Binder design against a Streptococcus Mutator family transposase

Target, the transposase or one domain of it: MTDGFKGLEQIISQAYSLAKPQRCLIYISRNLASKVKRADRAVILEQFKTIYRAENLEMAVQALEDFIAEWKPKYRKVWRILIIF

Starting minibinder: MLEEFRKRAKAMEEEAERQEGKAKREALMDLYDMYFDESYNSKLSPEEKAELKAEYRSTLRKILALQ

Structure prediction before any mutation:
Amino acid sequence: MTDGFKGLEQIISQAYSLAKPQRCLIYISRNLASKVKRADRAVILEQFKTIYRAENLEMAVQALEDFIAEWKPKYRKVWRILIIF
Amino acid sequence: MLEEFRKRAKAMEEEAERQEGKAKREALMDLYDMYFDESYNSKLSPEEKAELKAEYRSTLRKILALQ
């Protein structure tokens, strides 16, 4: 095992705003939950998981597109939380 | 009409491409909203809606390519 593996993970994380450190994911999840009705919280958080659990960038982008299509009609700007921080 | 919408969207896209960093990201997010919201216009044909979807998908990828 080489220390280069750890550096590669950081580069990938920095290059893709959706591939965030674990602490960022917790803050994003809490912010999402605070912006939606109680009935929607479990569903929106589960769908958020499909984005950061995606195996590669292209799958993550597709999951993000699906997330926005599902939630933007009901909560216009919620998707921006995933981008801005 | 969609013709006037396209003129406004193109102008906004050209302005966003002249900016950098956070300002560009914010402008592109506004452009994304504009395309996305218009894609729900029930008076548009399926072809017109597909055109708008292609545009906001392209815009999203530009947003994500910014750091």
């Amino acid at each position: 095992m080489t220390d280069g593996f750890k550096g590669l993970e950081q580069i990938i994380s920095q290059a893709y705003s959706l591939a965030k450190p674990q602490r960022c994911l917790i803050y994003i999840s809490r912010n999402l939950a605070s912006k939606v009705k109680r009935a929607d919280r479990a569903v929106i958080l589960e769908q958020f998981k499909t984005i950061y659990r995606a195996e590669n960038l292209e799958m993550a982008v597709q999951a993000l597109e699906d997330f926005i299509a599902e939630w933007k009609p009901k909560y216009r700007k919620v998707w921006r939380i995933l981008i801005i921080f | 009409m969609l013709e006037e919408f396209r003129k406004r969207a193109k102008a906004m896209e050209e302005e966003a491409e002249r900016q950098e960093g956070k300002a560009k990201r914010e402008a592109l997010m506004d452009l994304y909203d504009m395309y996305f919201d218009e894609s729900y216009n029930s008076k548009l044909s399926p072809e017109e809606k597909a055109e708008l979807k292609a545009e906001y998908r392209s815009t999203l990828r530009k947003i994500l390519a910014l750091q």

All structures and outcomes below are computed predictions, and none has been tested in the laboratory.

1. The first mutant carries R61F, in the binder's third helix, where Arg61 forms salt bridges with target Glu58 and Glu65. Predicted affinity falls, and the starting design remains the current lead. Phe61 rests against target Ile12 and Val61, trading ion pairs for nonpolar contact. Whether the lost charge or the added ring is to blame is unclear.

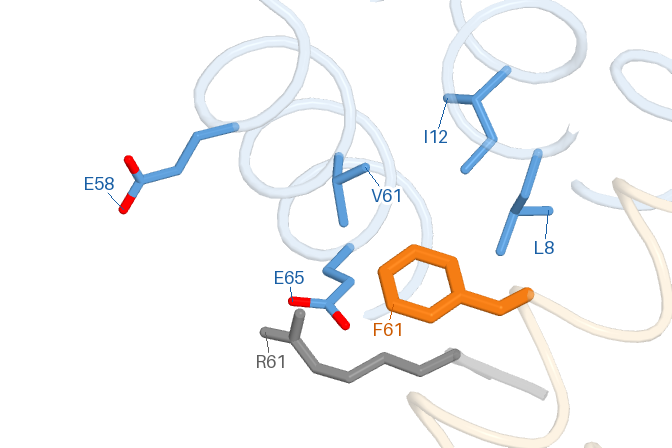
R61F near target Glu58, Val61 and Glu65, with the old side chain gray, the new one orange and target residues blue. Only one of the repeated predictions is pictured each time, with dashes for its possible hydrogen bonds; a bond that most other predictions lack is treated as absent in the text.

2. Y32W/D37E/R61Y changes Arg61 and two residues of the second helix: Tyr32, which lies against target Ile68, Lys72 and Trp79, and Asp37, which pairs with target Lys72 and Arg76. The mutant ranks about level and is not kept. Trp32 reaches target Leu64 and Ile83 but leaves Lys72, Glu37 only grazes that lysine, and Tyr61 meets target Leu57 and Val61. New packing may offset the lost salt bridges.

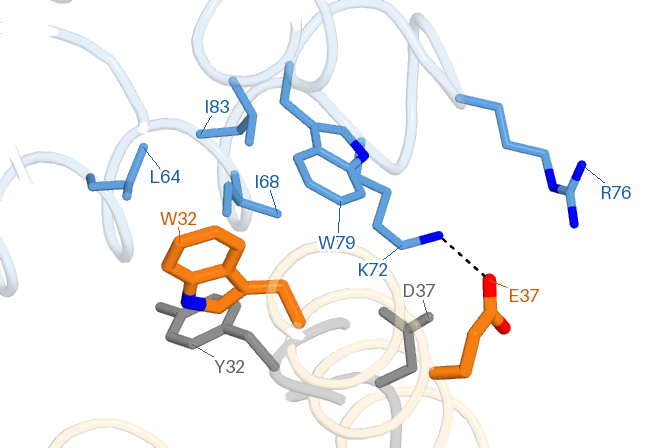
Y32W/D37E near target Lys72, Arg76 and Trp79, with the old binder overlaid on the new pose.

3. M29N/D30Y/F36M alters the second helix. Met29 nestles among target Trp79, Arg80, Ile83 and Ile84, Asp30 pairs with that arginine, and Phe36 covers target Ile68, Ala69, Lys72 and Pro73. Predicted affinity falls sharply, and no reliable binding arrangement emerges. Losing hydrophobic cover together with an ion pair is a plausible cause, but no single edit can be blamed.

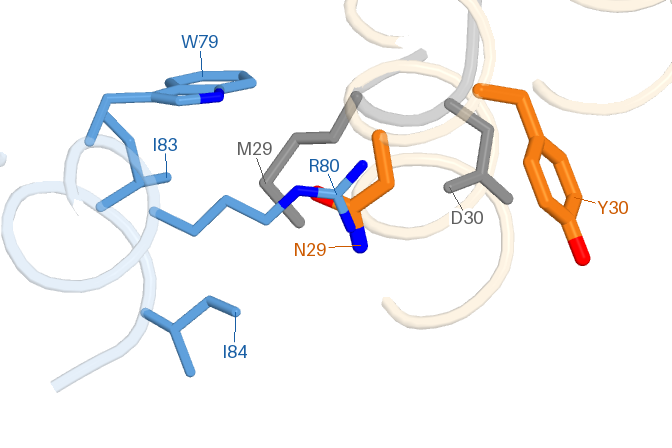
M29N/D30Y placed on the earlier pose, near target Trp79, Arg80, Ile83 and Ile84.

4. F36T/R57H/R61H replaces the Phe36 ring and the third-helix arginines. Arg57 hydrogen-bonds to target Gln62 and, like Arg61, pairs with target Glu65. The mutant ranks far lower, with its position on the target uncertain. Threonine probably covers less surface than phenylalanine, and short, mostly neutral histidines may suit the acidic patch poorly; these effects cannot be separated.

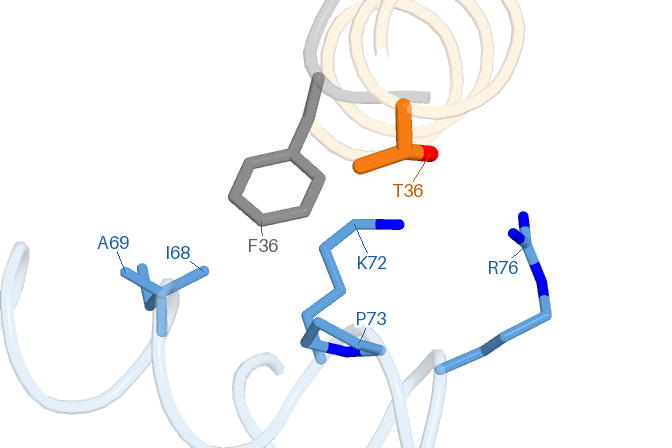
F36T placed on the earlier pose, near target Ile68, Ala69, Lys72 and Pro73.

5. Y32F/D37M/L60A removes the hydroxyl of Tyr32, the charge of Asp37 and most of Leu60, a third-helix residue that touches target Leu64 and Ile68. The combination is predicted to impair binding severely and yields no dependable complex. A gap in the packing and the missing salt bridges could each contribute.

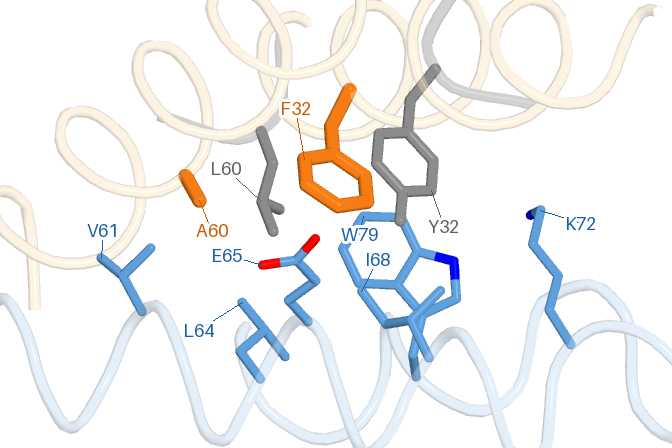
Y32F/L60A near target Leu64, Ile68, Lys72 and Trp79.

6. D33W changes a second-helix aspartate that pairs with target Lys72 and Arg80 and hydrogen-bonds to target Trp79. Predicted affinity falls steeply, and the binder cannot be placed with confidence. A small carboxylate seems well matched to this site between positive charges, whereas a bulky indole offers no ion pair and may crowd it.

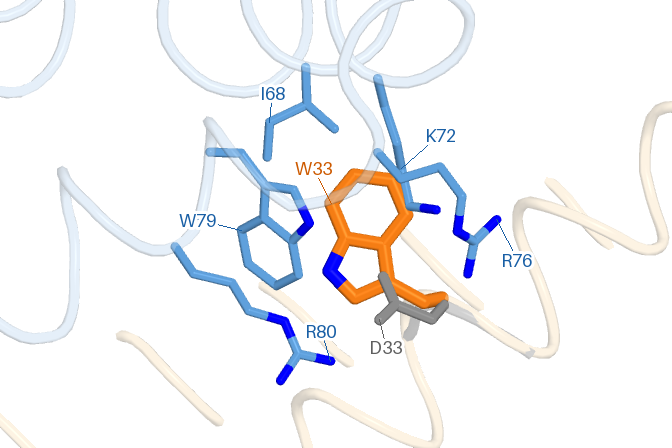
D33W placed on the earlier pose, near target Lys72, Trp79 and Arg80.

7. I63T edits a third-helix isoleucine that leans on target Trp79. This mutant ranks far lower, again without a trustworthy pose. Threonine is smaller and more polar, so it probably weakens the hydrophobic contact, and it may also loosen the binder's own packing.

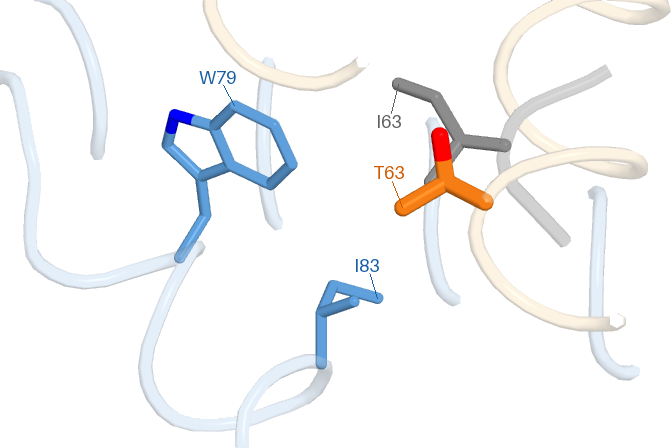
I63T near target Trp79 and Ile83.

8. R61Q puts a neutral amide in place of the arginine paired with target Glu58 and Glu65. Predicted affinity rises, and the mutant becomes the current lead. The binder shifts, bringing Gln61 against target Leu8, while binder Arg57 picks up Glu58 and binder Lys53 pairs with Glu65. Neighbors thus appear able to satisfy the acidic patch, and flexible glutamine may permit this rearrangement better than phenylalanine does.

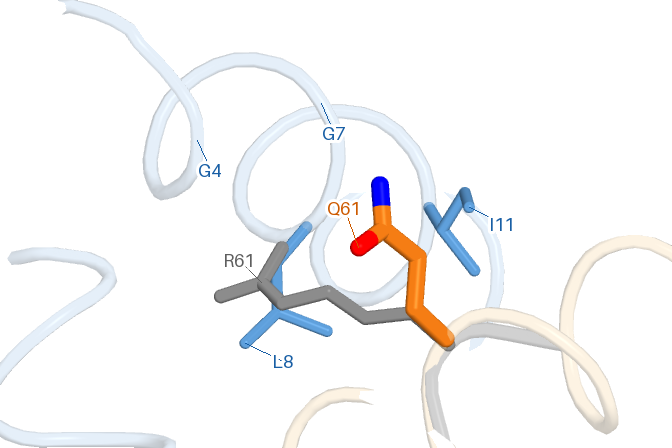
R61Q near target Leu8 and Ile11, with the old binder overlaid on the new pose.

9. D30N neutralizes the binder aspartate paired with target Arg80. The edit is predicted to impair binding and is dropped. Asn30 retains a hydrogen bond to the arginine, but the pose moves and binder Lys53 parts from target Glu65. Since the two side chains are nearly the same shape, charge is the likely difference.

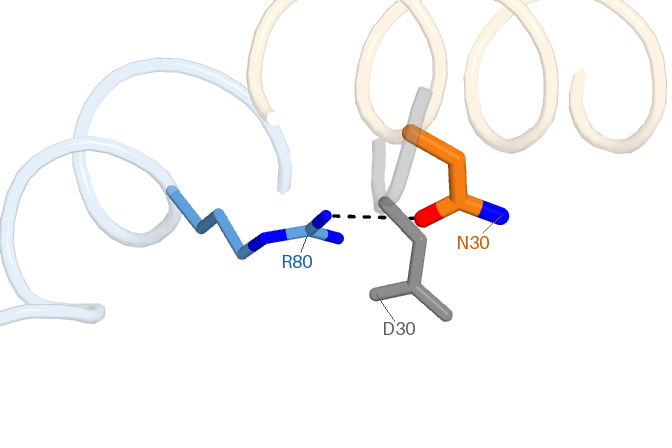
D30N beside target Arg80.

10. Q67N shortens the binder's last residue, which lies beyond the third helix and has no lasting target contact. The mutant ranks far lower. Asn67 is also unengaged, yet the binder moves, separating its Met29 from target Ile84 and breaking the link from its Asp30 to target Arg80. The contacts do not explain how so small an edit causes this.

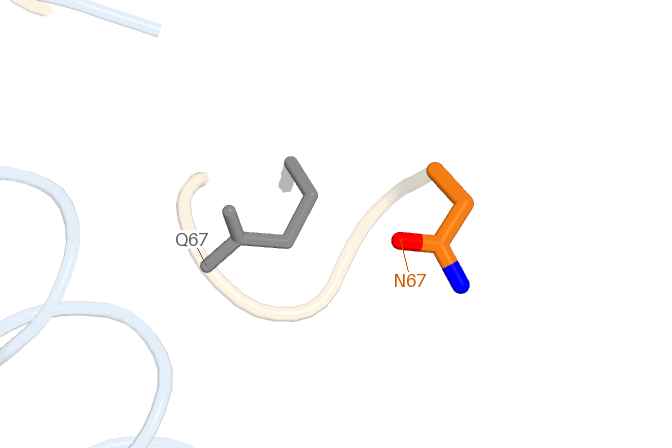
Q67N, with the old binder overlaid on the new pose and no target residue close enough to draw.

11. K7R swaps one positive side chain for another in the first helix, at a position with no persistent target contact. Predicted affinity falls sharply. Arg7 stays clear too, but the pose shifts, bringing binder Arg25 and Leu28 onto target Phe85 and costing the polar links of binder Asp30 to target Arg80 and binder Asp33 to target Trp79. Those losses may matter, though their connection to the edit is obscure.

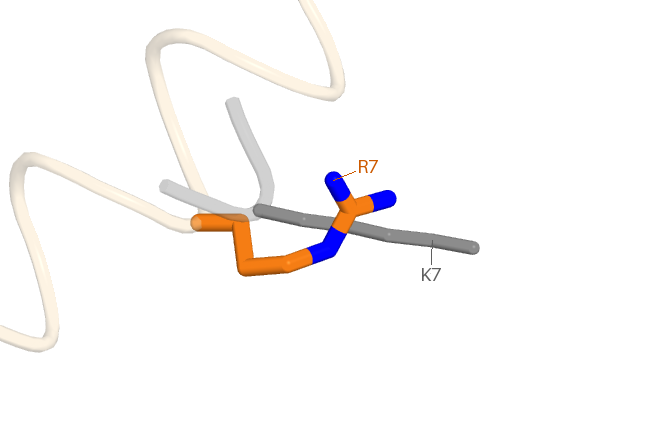
K7R, with the old binder overlaid on the new pose and no target residue within drawing range.

12. D30M gives the binder a nonpolar side chain where aspartate pairs with target Arg80. It ranks far below the current lead. Met30 only brushes the arginine, and the binder shifts. The order of aspartate, asparagine and methionine suggests that an ion pair serves best here, with a neutral hydrogen bond a partial substitute.

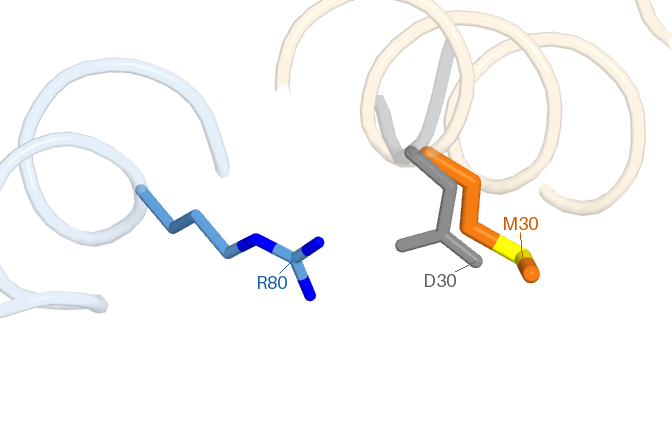
D30M beside target Arg80.

13. D33E/R57E/Q61A lengthens the aspartate between target Lys72 and Arg80, reverses the charge facing target Glu58 and Glu65, and trims the glutamine touching target Leu8. Together the edits are predicted to impair binding greatly, leaving no credible placement. Repulsion between binder Glu57 and the acidic patch is a reasonable suspect, but it is not tested alone.

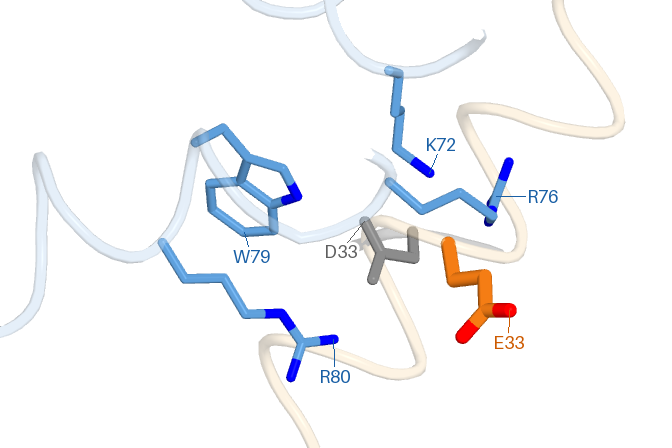
D33E placed on the earlier pose, near target Lys72, Trp79 and Arg80.

14. D37E adds a methylene to the binder aspartate that bridges target Lys72 and Arg76. Predicted affinity falls a long way. Glu37 pairs only with Arg76, and the shifted binder loses the links of its Lys53 and Arg57 to target Glu65 and Glu58, respectively. Reach seems to matter as well as charge. The same edit also loosened the Lys72 contact in mutant 2, where the other edits may have compensated.

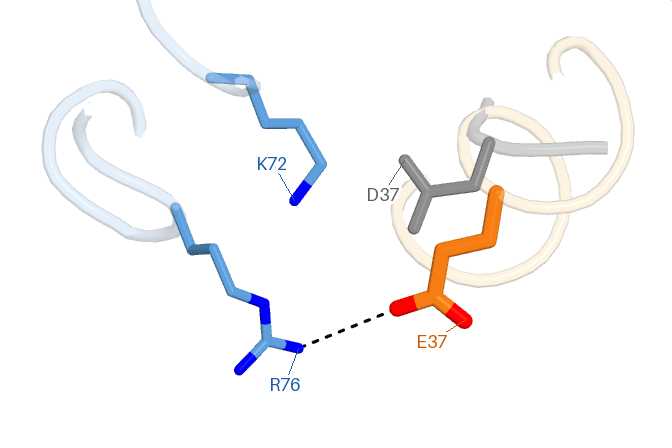
D37E near target Lys72 and Arg76.

15. Y32I/Y56H/Q67N changes Tyr32, now against target Ile68 and Trp79, the third helix's Tyr56, against target Glu65, and the unengaged Gln67. The mutant ranks higher and takes over as the current lead. Ile32 keeps the Trp79 contact, His56 skims target Glu65 and Ile68, and Asn67 lightly meets target Tyr16, Ala19 and Lys20. In the altered pose, binder Arg25 regains target Ile83 and binder Arg57 regains target Gln62. Smaller side chains may let the helices settle better, but credit belongs to the set, especially as Q67N alone ranked far lower.

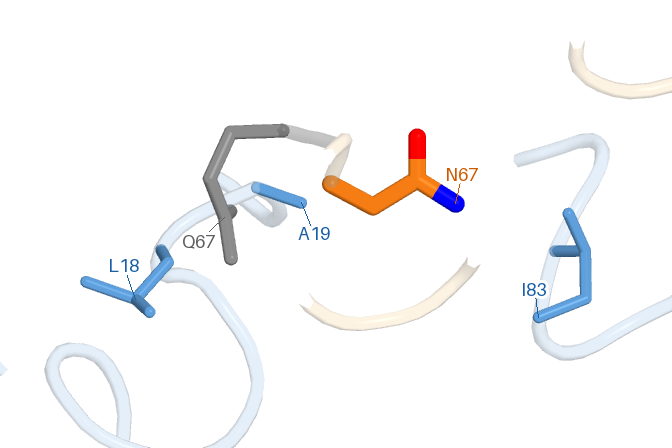
Q67N near target Leu18, Ala19 and Ile83, with the old binder overlaid on the new pose.

16. R25Y replaces the second-helix arginine that rests on target Ile83. Predicted affinity falls, so Arg25 stays. Tyr25 touches Ile83 and adds target Phe85, but binder Met29 loses target Ile84 and binder Arg57 loses its packing against target Val61 and Gln62. The ring seems to gain contact at the edge at the expense of more useful packing elsewhere.

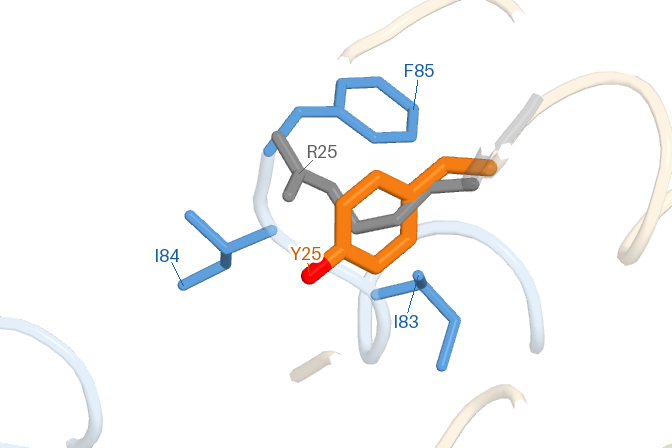
R25Y near target Ile83, Ile84 and Phe85.

17. A50R introduces a charge at a third-helix position that does not regularly meet the target. Predicted affinity is essentially unchanged, and the edit is not kept. Arg50 finds no stable partner on the target, which probably explains the indifference.

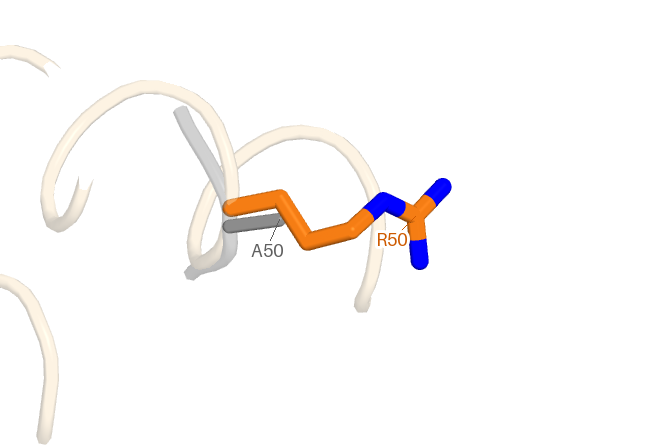
A50R, with no target residue close enough to draw.

18. A27I enlarges a second-helix alanine that has no sustained target contact. The edit is predicted to improve binding, and this mutant is now the current lead. Ile27 does not engage the target either, but a backbone hydrogen bond returns between binder Met29 and target Arg80. Any benefit is presumably indirect, perhaps through firmer packing within the binder.

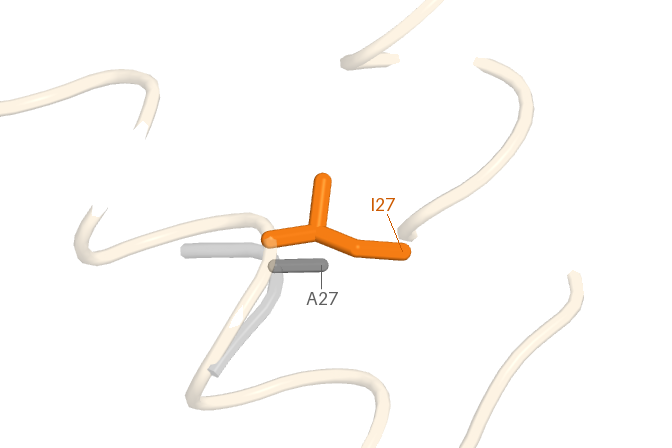
A27I, with no target residue within drawing range.

19. M29F puts a ring in place of the binder methionine lodged among target Trp79, Arg80, Ile83 and Ile84. The mutant ranks far lower. Phe29 touches the same residues, but the backbone hydrogen bond to Arg80 disappears, and binder Asp33 loses its hold on Trp79. A rigid ring probably cannot adapt to this site as methionine does.

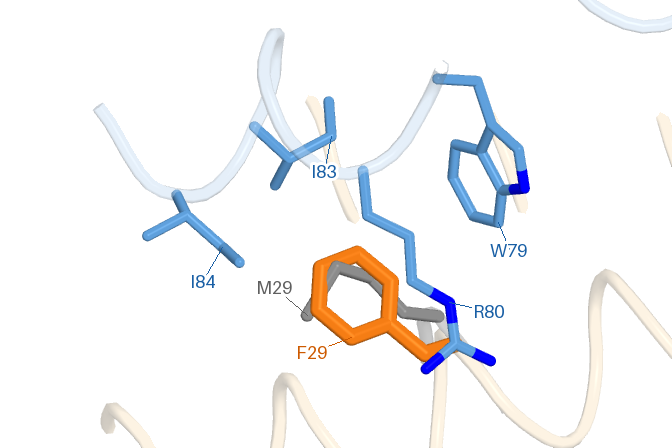
M29F near target Trp79, Arg80, Ile83 and Ile84.

The best design overall is mutant 18, which carries A27I/Y32I/Y56H/R61Q/Q67N. It has a confidently modelled interface and ranks far higher than the start.

Final sequence: MLEEFRKRAKAMEEEAERQEGKAKREILMDLIDMYFDESYNSKLSPEEKAELKAEHRSTLQKILALN

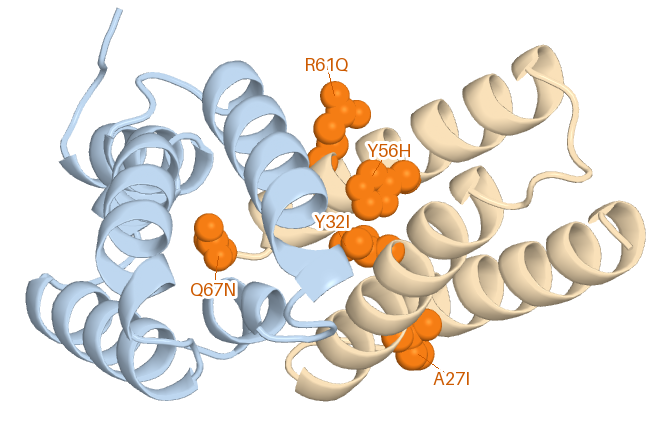
The final complex, with the target pale blue, the binder pale orange and side chains changed from the start as orange spheres.

The predictions favor a binder whose second helix offers flexible Met29 to target Trp79, Arg80, Ile83 and Ile84, and short carboxylates to the target's basic residues: Asp30 to Arg80, Asp33 to Lys72 and Arg80, and Asp37 to Lys72. On the third helix they favor hydrophobic Ile63 near target Trp79 and Ile83, and glutamine at binder position 61. The binder also retains Phe36 over target Ile68, Ala69 and Lys72, Leu60 and Leu64 against target Leu64, and positive Arg57 beside target Gln62 and Glu65, although none of these is tested alone.

The predictions disfavor rings at binder positions 25, 29 and 33, phenylalanine at 61, threonine at 63, loss of charge at 30 and a longer acid on its own at 37. Additional contacts do not guarantee higher predicted affinity, and even edits away from the interface need to be judged by the whole pose.